Side-chain substitutions in a nanobody designed against an archaeal YhbY family protein

The target was a YhbY family RNA-binding protein from Archaea, or possibly one domain of it.

Target sequence: MSSEFPPGLKKRANQLPPSIRVGKSGLTEKAINEIKARLEKKELIKVKFLNTAINGNKKELFKELAERTDSVLVLTVGFTASLYKKKSAK

Starting nanobody, numbered sequentially along the chain: QVQLQESGGGLVQAGGSLRLSCAASGSISGKYITGWYRQAPGKEREFVAGIHRAGVTVYADSVKGRFTISRDNAKNTVYLQMNSLKPEDTAVYYCAVAKLLLVDGTYTPSANPDYWGQGTQVTVSS

Predicted starting complex, target first:
């Protein structure tokens, strides 16, 4: 059983600087909507959580992020999560 | 609630092709993967292929390279193109919606889907 990302996606994610930061307010509706909008324009983005945003299980927070933005986690490093969502045709 | 309607099953000669369709009614959130499971007589049900709304696909090793899963977001429909069919592909094929799990860096469908279709028979004759 194998999942498939576009070729080179993990490598691109590893070289990508964070484009959005999430602070102590966490994954508010405003934050989720901003992340969704960025994913509609760029299929791959990196989100950095400030230390104050992580007040529990980091893995669960990243899972929530991916689920609420209809995207998938490609790479996680420290407090960063790289998200992928294939653009809709047209 | 999610309701799933399969179509496209049938009888085909070995080496042939079939295309299955699964139309979903209802909303399927980003924590789920939609796809196909199959059950041959006397065997356990097994995962075949799945697709997430982010465009990520998952295939069983036995079908990779022969089967292609795709999604039409506008129609809320998932397709399974089955090429190079073999007699061992004979089974009832079920459309299903399962939670998508992340296990040790790999996305894997849950073993227990939350929603099932009624199934469609695929028979591959030699």
């Amino acid at each position: 059983m194998s999942s498939e990302f576009p070729p080179g996606l993990k490598k691109r994610a590893n070289q990508l600087p964070p484009s959005i930061r999430v602070g102590k307010s966490g994954l508010t509706e405003k934050a989720i909507n901003e992340i969704k909008a960025r994913l509609e324009k760029k299929e791959l983005i990196k989100v950095k959580f400030l230390n104050t945003a992580i007040n529990g299980n980091k893995k669960e927070l990243f899972k929530e992020l991916a689920e609420r933005t209809d995207s998938v986690l490609v790479l996680t490093v420290g407090f960063t999560a790289s998200l992928y969502k294939k653009k809709s045709a047209k | 609630q999610v309701q799933l309607q399969e179509s496209g099953g049938g009888l085909v000669q070995a080496g042939g092709s079939l295309r299955l369709s699964c139309a979903a009614s209802g909303s399927i959130s980003g924590k789920y993967i939609t796809g196909w499971y199959r059950q041959a007589p006397g065997k356990e049900r097994e995962f075949v292929a799945g697709i997430h709304r982010a465009g990520v696909t998952v295939y069983a090793d036995s079908v990779k390279g022969r089967f292609t899963i795709s999604r039409d977001n506008a129609k809320n429909t998932v397709y399974l193109q089955m090429n190079s069919l073999k007699p061992e592909d004979t089974a009832v094929y079920y459309c299903a919606v399962a939670k998508l799990l992340l296990v040790d860096g790999t996305y894997t469908p849950s073993a227990n889907p939350d929603y099932w279709g009624q199934g469609t028979q695929v028979t591959v004759s030699s």

All structures and effects described here came from computational prediction, and none was measured.

The first variant, T57S in CDR2, was predicted to leave binding essentially unchanged. Both residues formed a backbone-to-backbone hydrogen bond with target E4, which needed no help from the threonine methyl group. T57 was retained.

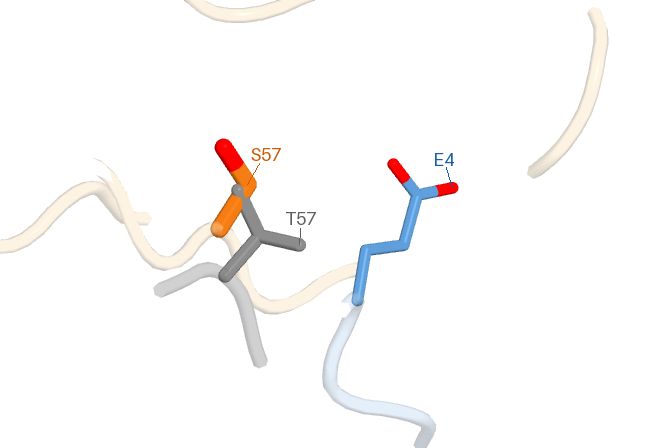
T57S near target E4, with the old side chain in gray, the new one in orange and target residues in blue. The close-ups each come from a single predicted structure, whose polar contacts are dashed; the description keeps to bonds found in a majority of the models.

H52L, also in CDR2, was predicted to weaken binding greatly. The histidine had rested against V72 in a target strand, whereas the leucine variant could not be placed reliably. Leucine would ordinarily suit a valine neighbor, so the flat shape or polarity of the ring probably mattered.

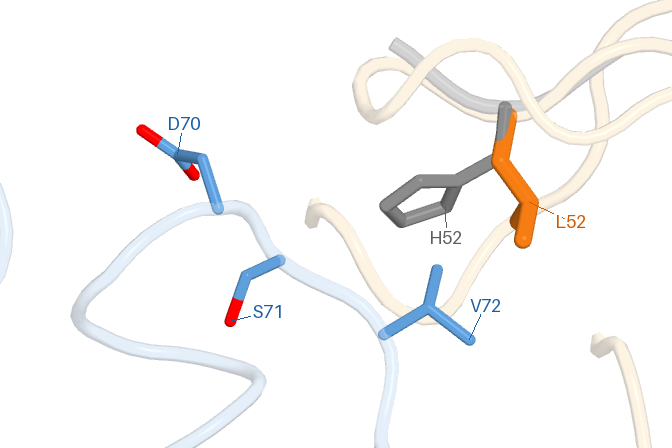
H52L with target D70, S71 and V72.

The CDR2 variant A54T was expected to be a much weaker binder. A54 had nestled among target S71, V72 and K85, its backbone hydrogen-bonded to that of K86. Threonine yielded no dependable model of the complex, perhaps because a branched side chain overfilled this space.

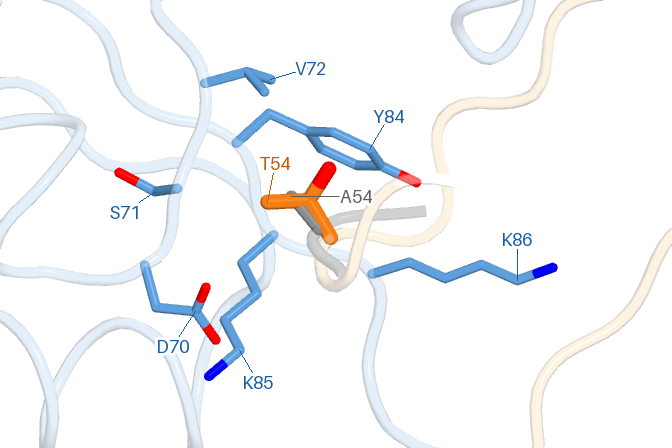
A54T with target S71, V72, K85, K86 and their neighbors.

In CDR1, S29R was predicted to strengthen binding. Serine and arginine each only grazed target D70, and binder Y59 lost its contact with target E4. Attraction between arginine and the acidic D70 may have helped, although the contacts did not establish this. The variant became the parent sequence.

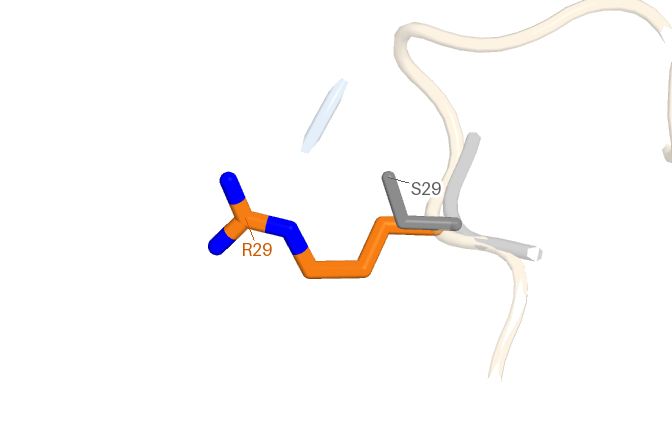
S29R, with no target residue close enough to be drawn.

K31R, in the same loop, made no appreciable difference to predicted binding. Either residue lay against E67 in a target helix, offering a long, positively charged side chain to an acidic partner. K31 stayed.

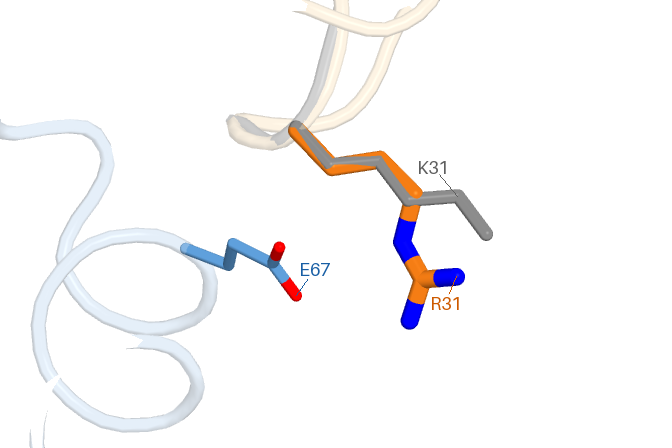
K31R beside target E67.

Y107D in CDR3 was predicted to diminish binding sharply. The tyrosine had covered target F5 and V72 and hydrogen-bonded to the backbone of L73. With aspartate, no trustworthy binding arrangement emerged. A short, charged side chain was presumably a poor replacement for a ring on this nonpolar patch.

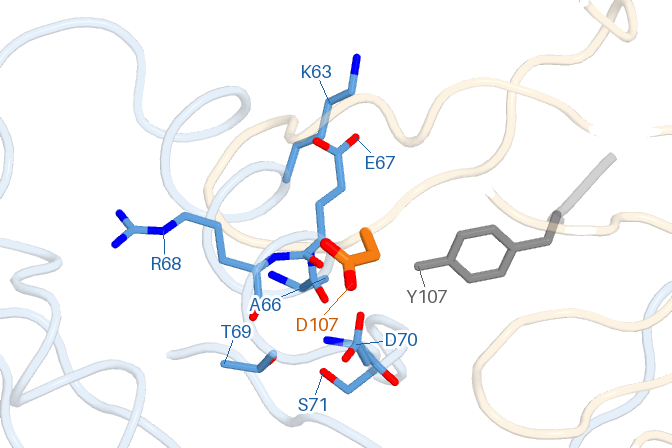
Y107D laid onto the parent's pose, with target K63 and A66 through S71.

The CDR2 substitution V58I was predicted to boost binding. Isoleucine kept valine's contacts with target M1 and S3, and binder H52 now also touched target S71. The extra carbon may have improved the fit against the target's N-terminus. I58 joined R29 in the parent sequence.

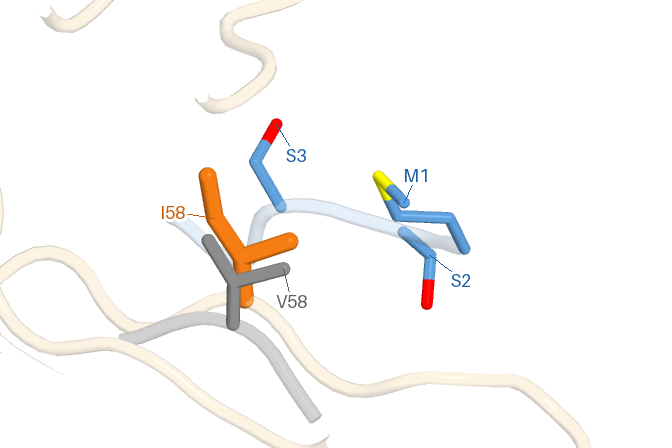
V58I with target M1, S2 and S3.

With L102E in CDR3, the nanobody was expected to be a far weaker binder. Leucine had only brushed target L73, while glutamate formed a salt bridge with target K10. Other contacts rearranged: binder R29 reached target E67, K31 traded E67 for the backbone of L73, and V56 met E4. Binder G30 lost its hydrogen bond to target D70, and H52 left S71. The new ion pair apparently did not compensate for this disturbance.

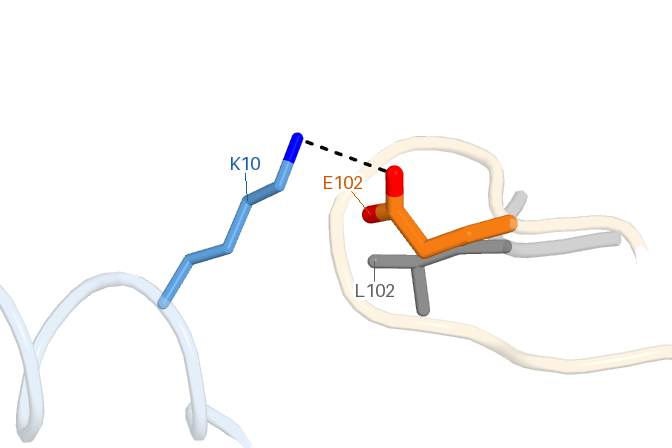
L102E and target K10, with the parent laid onto the variant's pose.

L100N, also in CDR3, was predicted to weaken binding severely. Neither residue touched the target consistently, so direct contacts offered no explanation. The leucine may have supported the loop's shape through nonpolar packing.

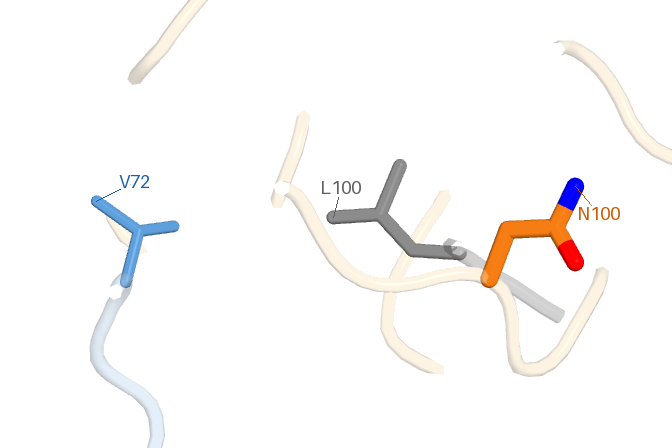
L100N with target V72.

For V56M in CDR2, the prediction was stronger binding. Valine had contacted target F5 and V72, and the longer, flexible methionine kept both while reaching S3, which plausibly filled the site better. Binder Y59 regained target E4 but lost its backbone hydrogen bond with S2, and binder Y107 no longer touched F5. M56 was carried forward.

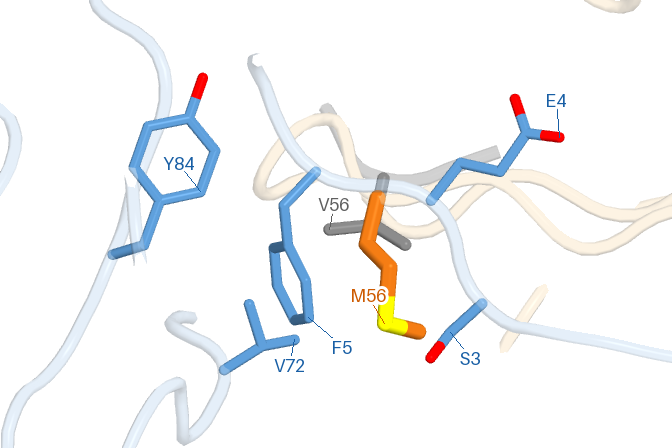
V56M with target S3, E4, F5, V72 and Y84.

Y107D, introduced into this updated parent sequence, was predicted to diminish binding greatly. Aspartate preserved tyrosine's contacts with target V72 and L73 and added hydrogen bonds through its backbone to S3 and L73, but the nanobody shifted. Binder L102 met target K59 and L73, and G105 paired with the backbone of T76. Meanwhile, binder R29 moved away from the like-charged target K36 and lost a salt bridge to D70 that was present in the parent, and G30 also let go of D70. The added bonds seemingly could not offset the missing ring and the displaced CDR1.

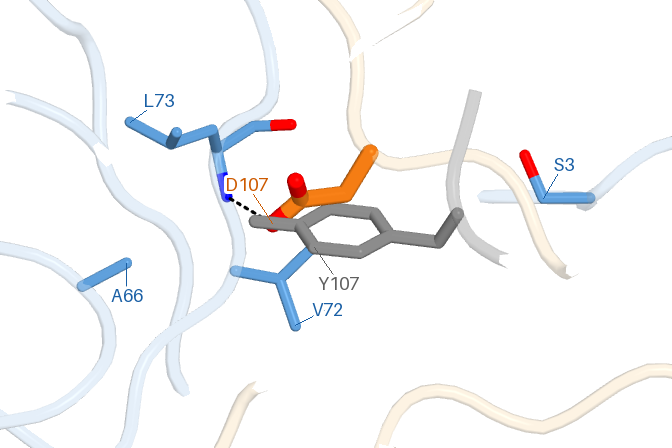
Y107D with target S3, A66, V72 and L73.

Y59M, at the end of CDR2, was expected to bind about as well as the parent sequence. The tyrosine's contact with target E4 gave way to a backbone-to-backbone hydrogen bond with S2, suggesting that the ring was dispensable. Y59 was kept.

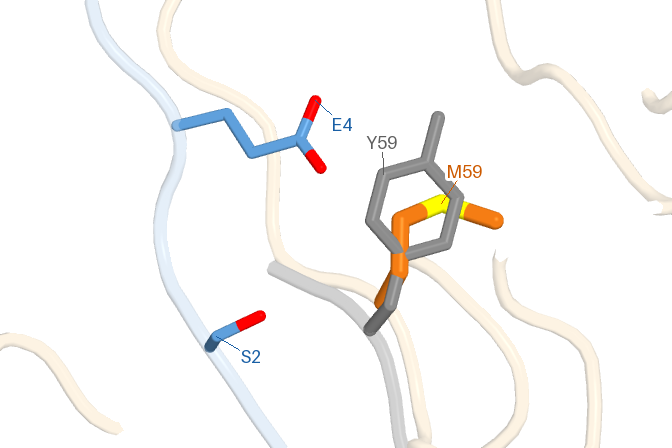
Y59M with target S2 and E4.

The CDR2 variant R53I was expected to be a stronger binder. Both side chains lay against target D70, and binder R29 now packed against it too. R53 had formed no salt bridge there, so a compact isoleucine may have preserved the useful contact while leaving R29 more room. I53 entered the parent sequence.

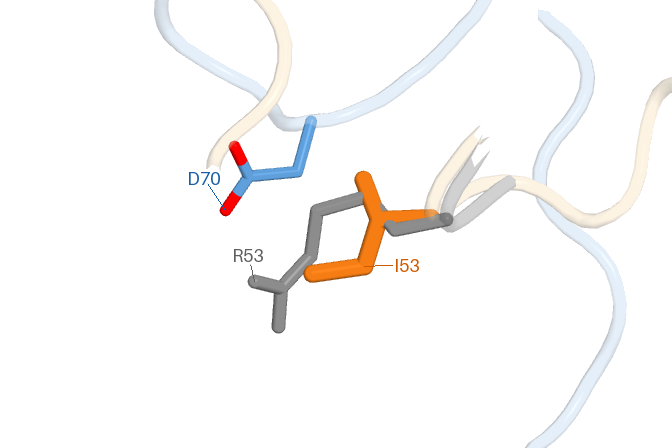
R53I beside target D70.

Y107F was predicted to weaken binding. Without the hydroxyl group, the hydrogen bond to the backbone of target L73 disappeared, and the ring exchanged V72 and L73 for S3 and F5. The hydroxyl probably anchored the ring against the strand.

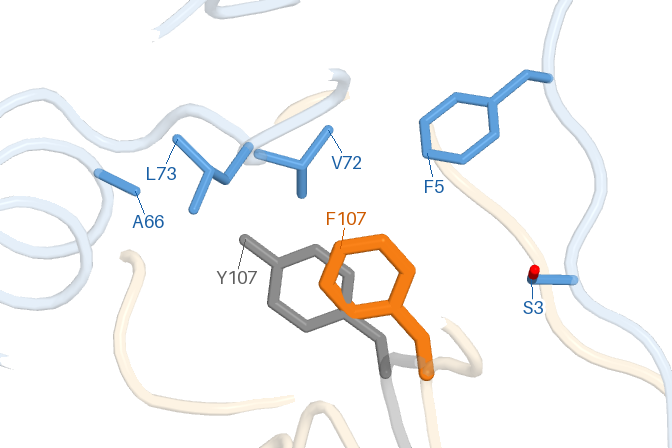
Y107F with target S3, F5, A66, V72 and L73.

L100Q was predicted to diminish binding markedly. Leucine had made only glancing contact with target K63, as glutamine did with V72, and binder R29 lost its packing against target D70. As with asparagine, a polar amide may have unsettled CDR3, though these faint contacts left the cause uncertain.

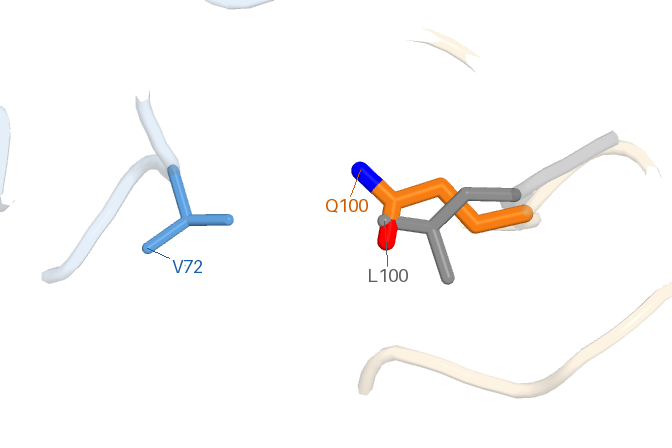
L100Q with target V72.

A54S had little effect on predicted binding. Serine kept the contacts with target S71, V72 and K85 and the backbone hydrogen bond with K86. Since a hydroxyl was tolerated, threonine's extra methyl group was the likelier problem at this position. A54 remained.

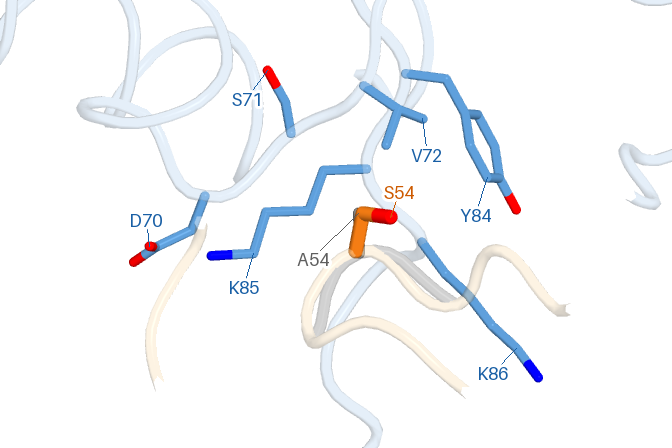
A54S with target S71, V72, K85, K86 and their neighbors.

Y59S was predicted neither to strengthen nor to weaken binding noticeably. Like methionine, serine gave up the contact with target E4 and paired with the backbone of S2, so side-chain size seemed to matter little here. The substitution was not adopted.

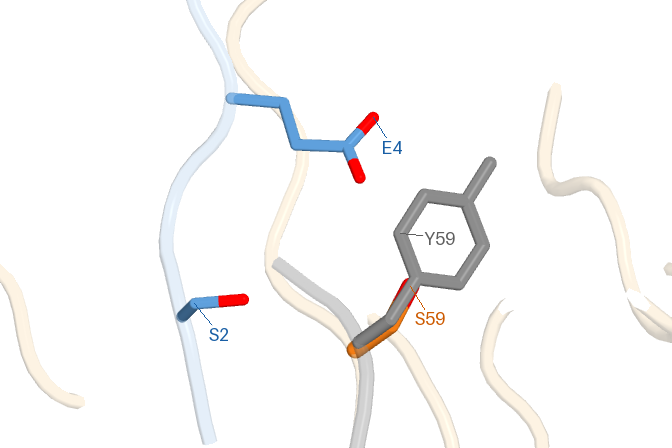
Y59S with target S2 and E4.

The best design combined S29R, R53I, V56M and V58I. It was expected to be a much stronger binder than the starting nanobody, and its interface was modelled with confidence.

Final sequence: QVQLQESGGGLVQAGGSLRLSCAASGSIRGKYITGWYRQAPGKEREFVAGIHIAGMTIYADSVKGRFTISRDNAKNTVYLQMNSLKPEDTAVYYCAVAKLLLVDGTYTPSANPDYWGQGTQVTVSS

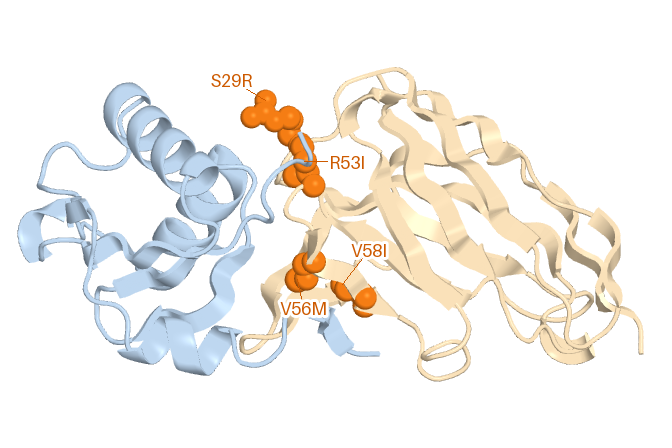
The final complex, with the target in pale blue, the binder in pale orange and the side chains that differ from the start as orange spheres.

Overall, the predictions favored a binder that held both the target's N-terminal residues and the stretch from D70 to L73. At the N-terminus, they preferred somewhat larger nonpolar side chains: methionine at binder position 56, spanning target S3, F5 and V72, and isoleucine at 58, against M1 and S3. Binder F47, D61 and P109 also contacted target M1, and K64 formed a salt bridge with E4, but these positions were not varied. Around target D70, the favored arrangement was arginine at 29, the backbone hydrogen bond from G30 and isoleucine at 53, with lysine or arginine at 31 facing E67. Near target V72, the predictions called for histidine at 52, a small unbranched residue at 54, and tyrosine at 107 with its hydrogen bond to L73. Position 57 accepted serine, and 59 accepted varied side chains.

The predictions disfavored leucine at 52, threonine at 54, and loss of either the ring or the hydroxyl at 107. They also argued against polar or charged replacements for L100 and L102, even though these leucines scarcely touched the target, and against new polar contacts gained at the cost of CDR1's hold on D70.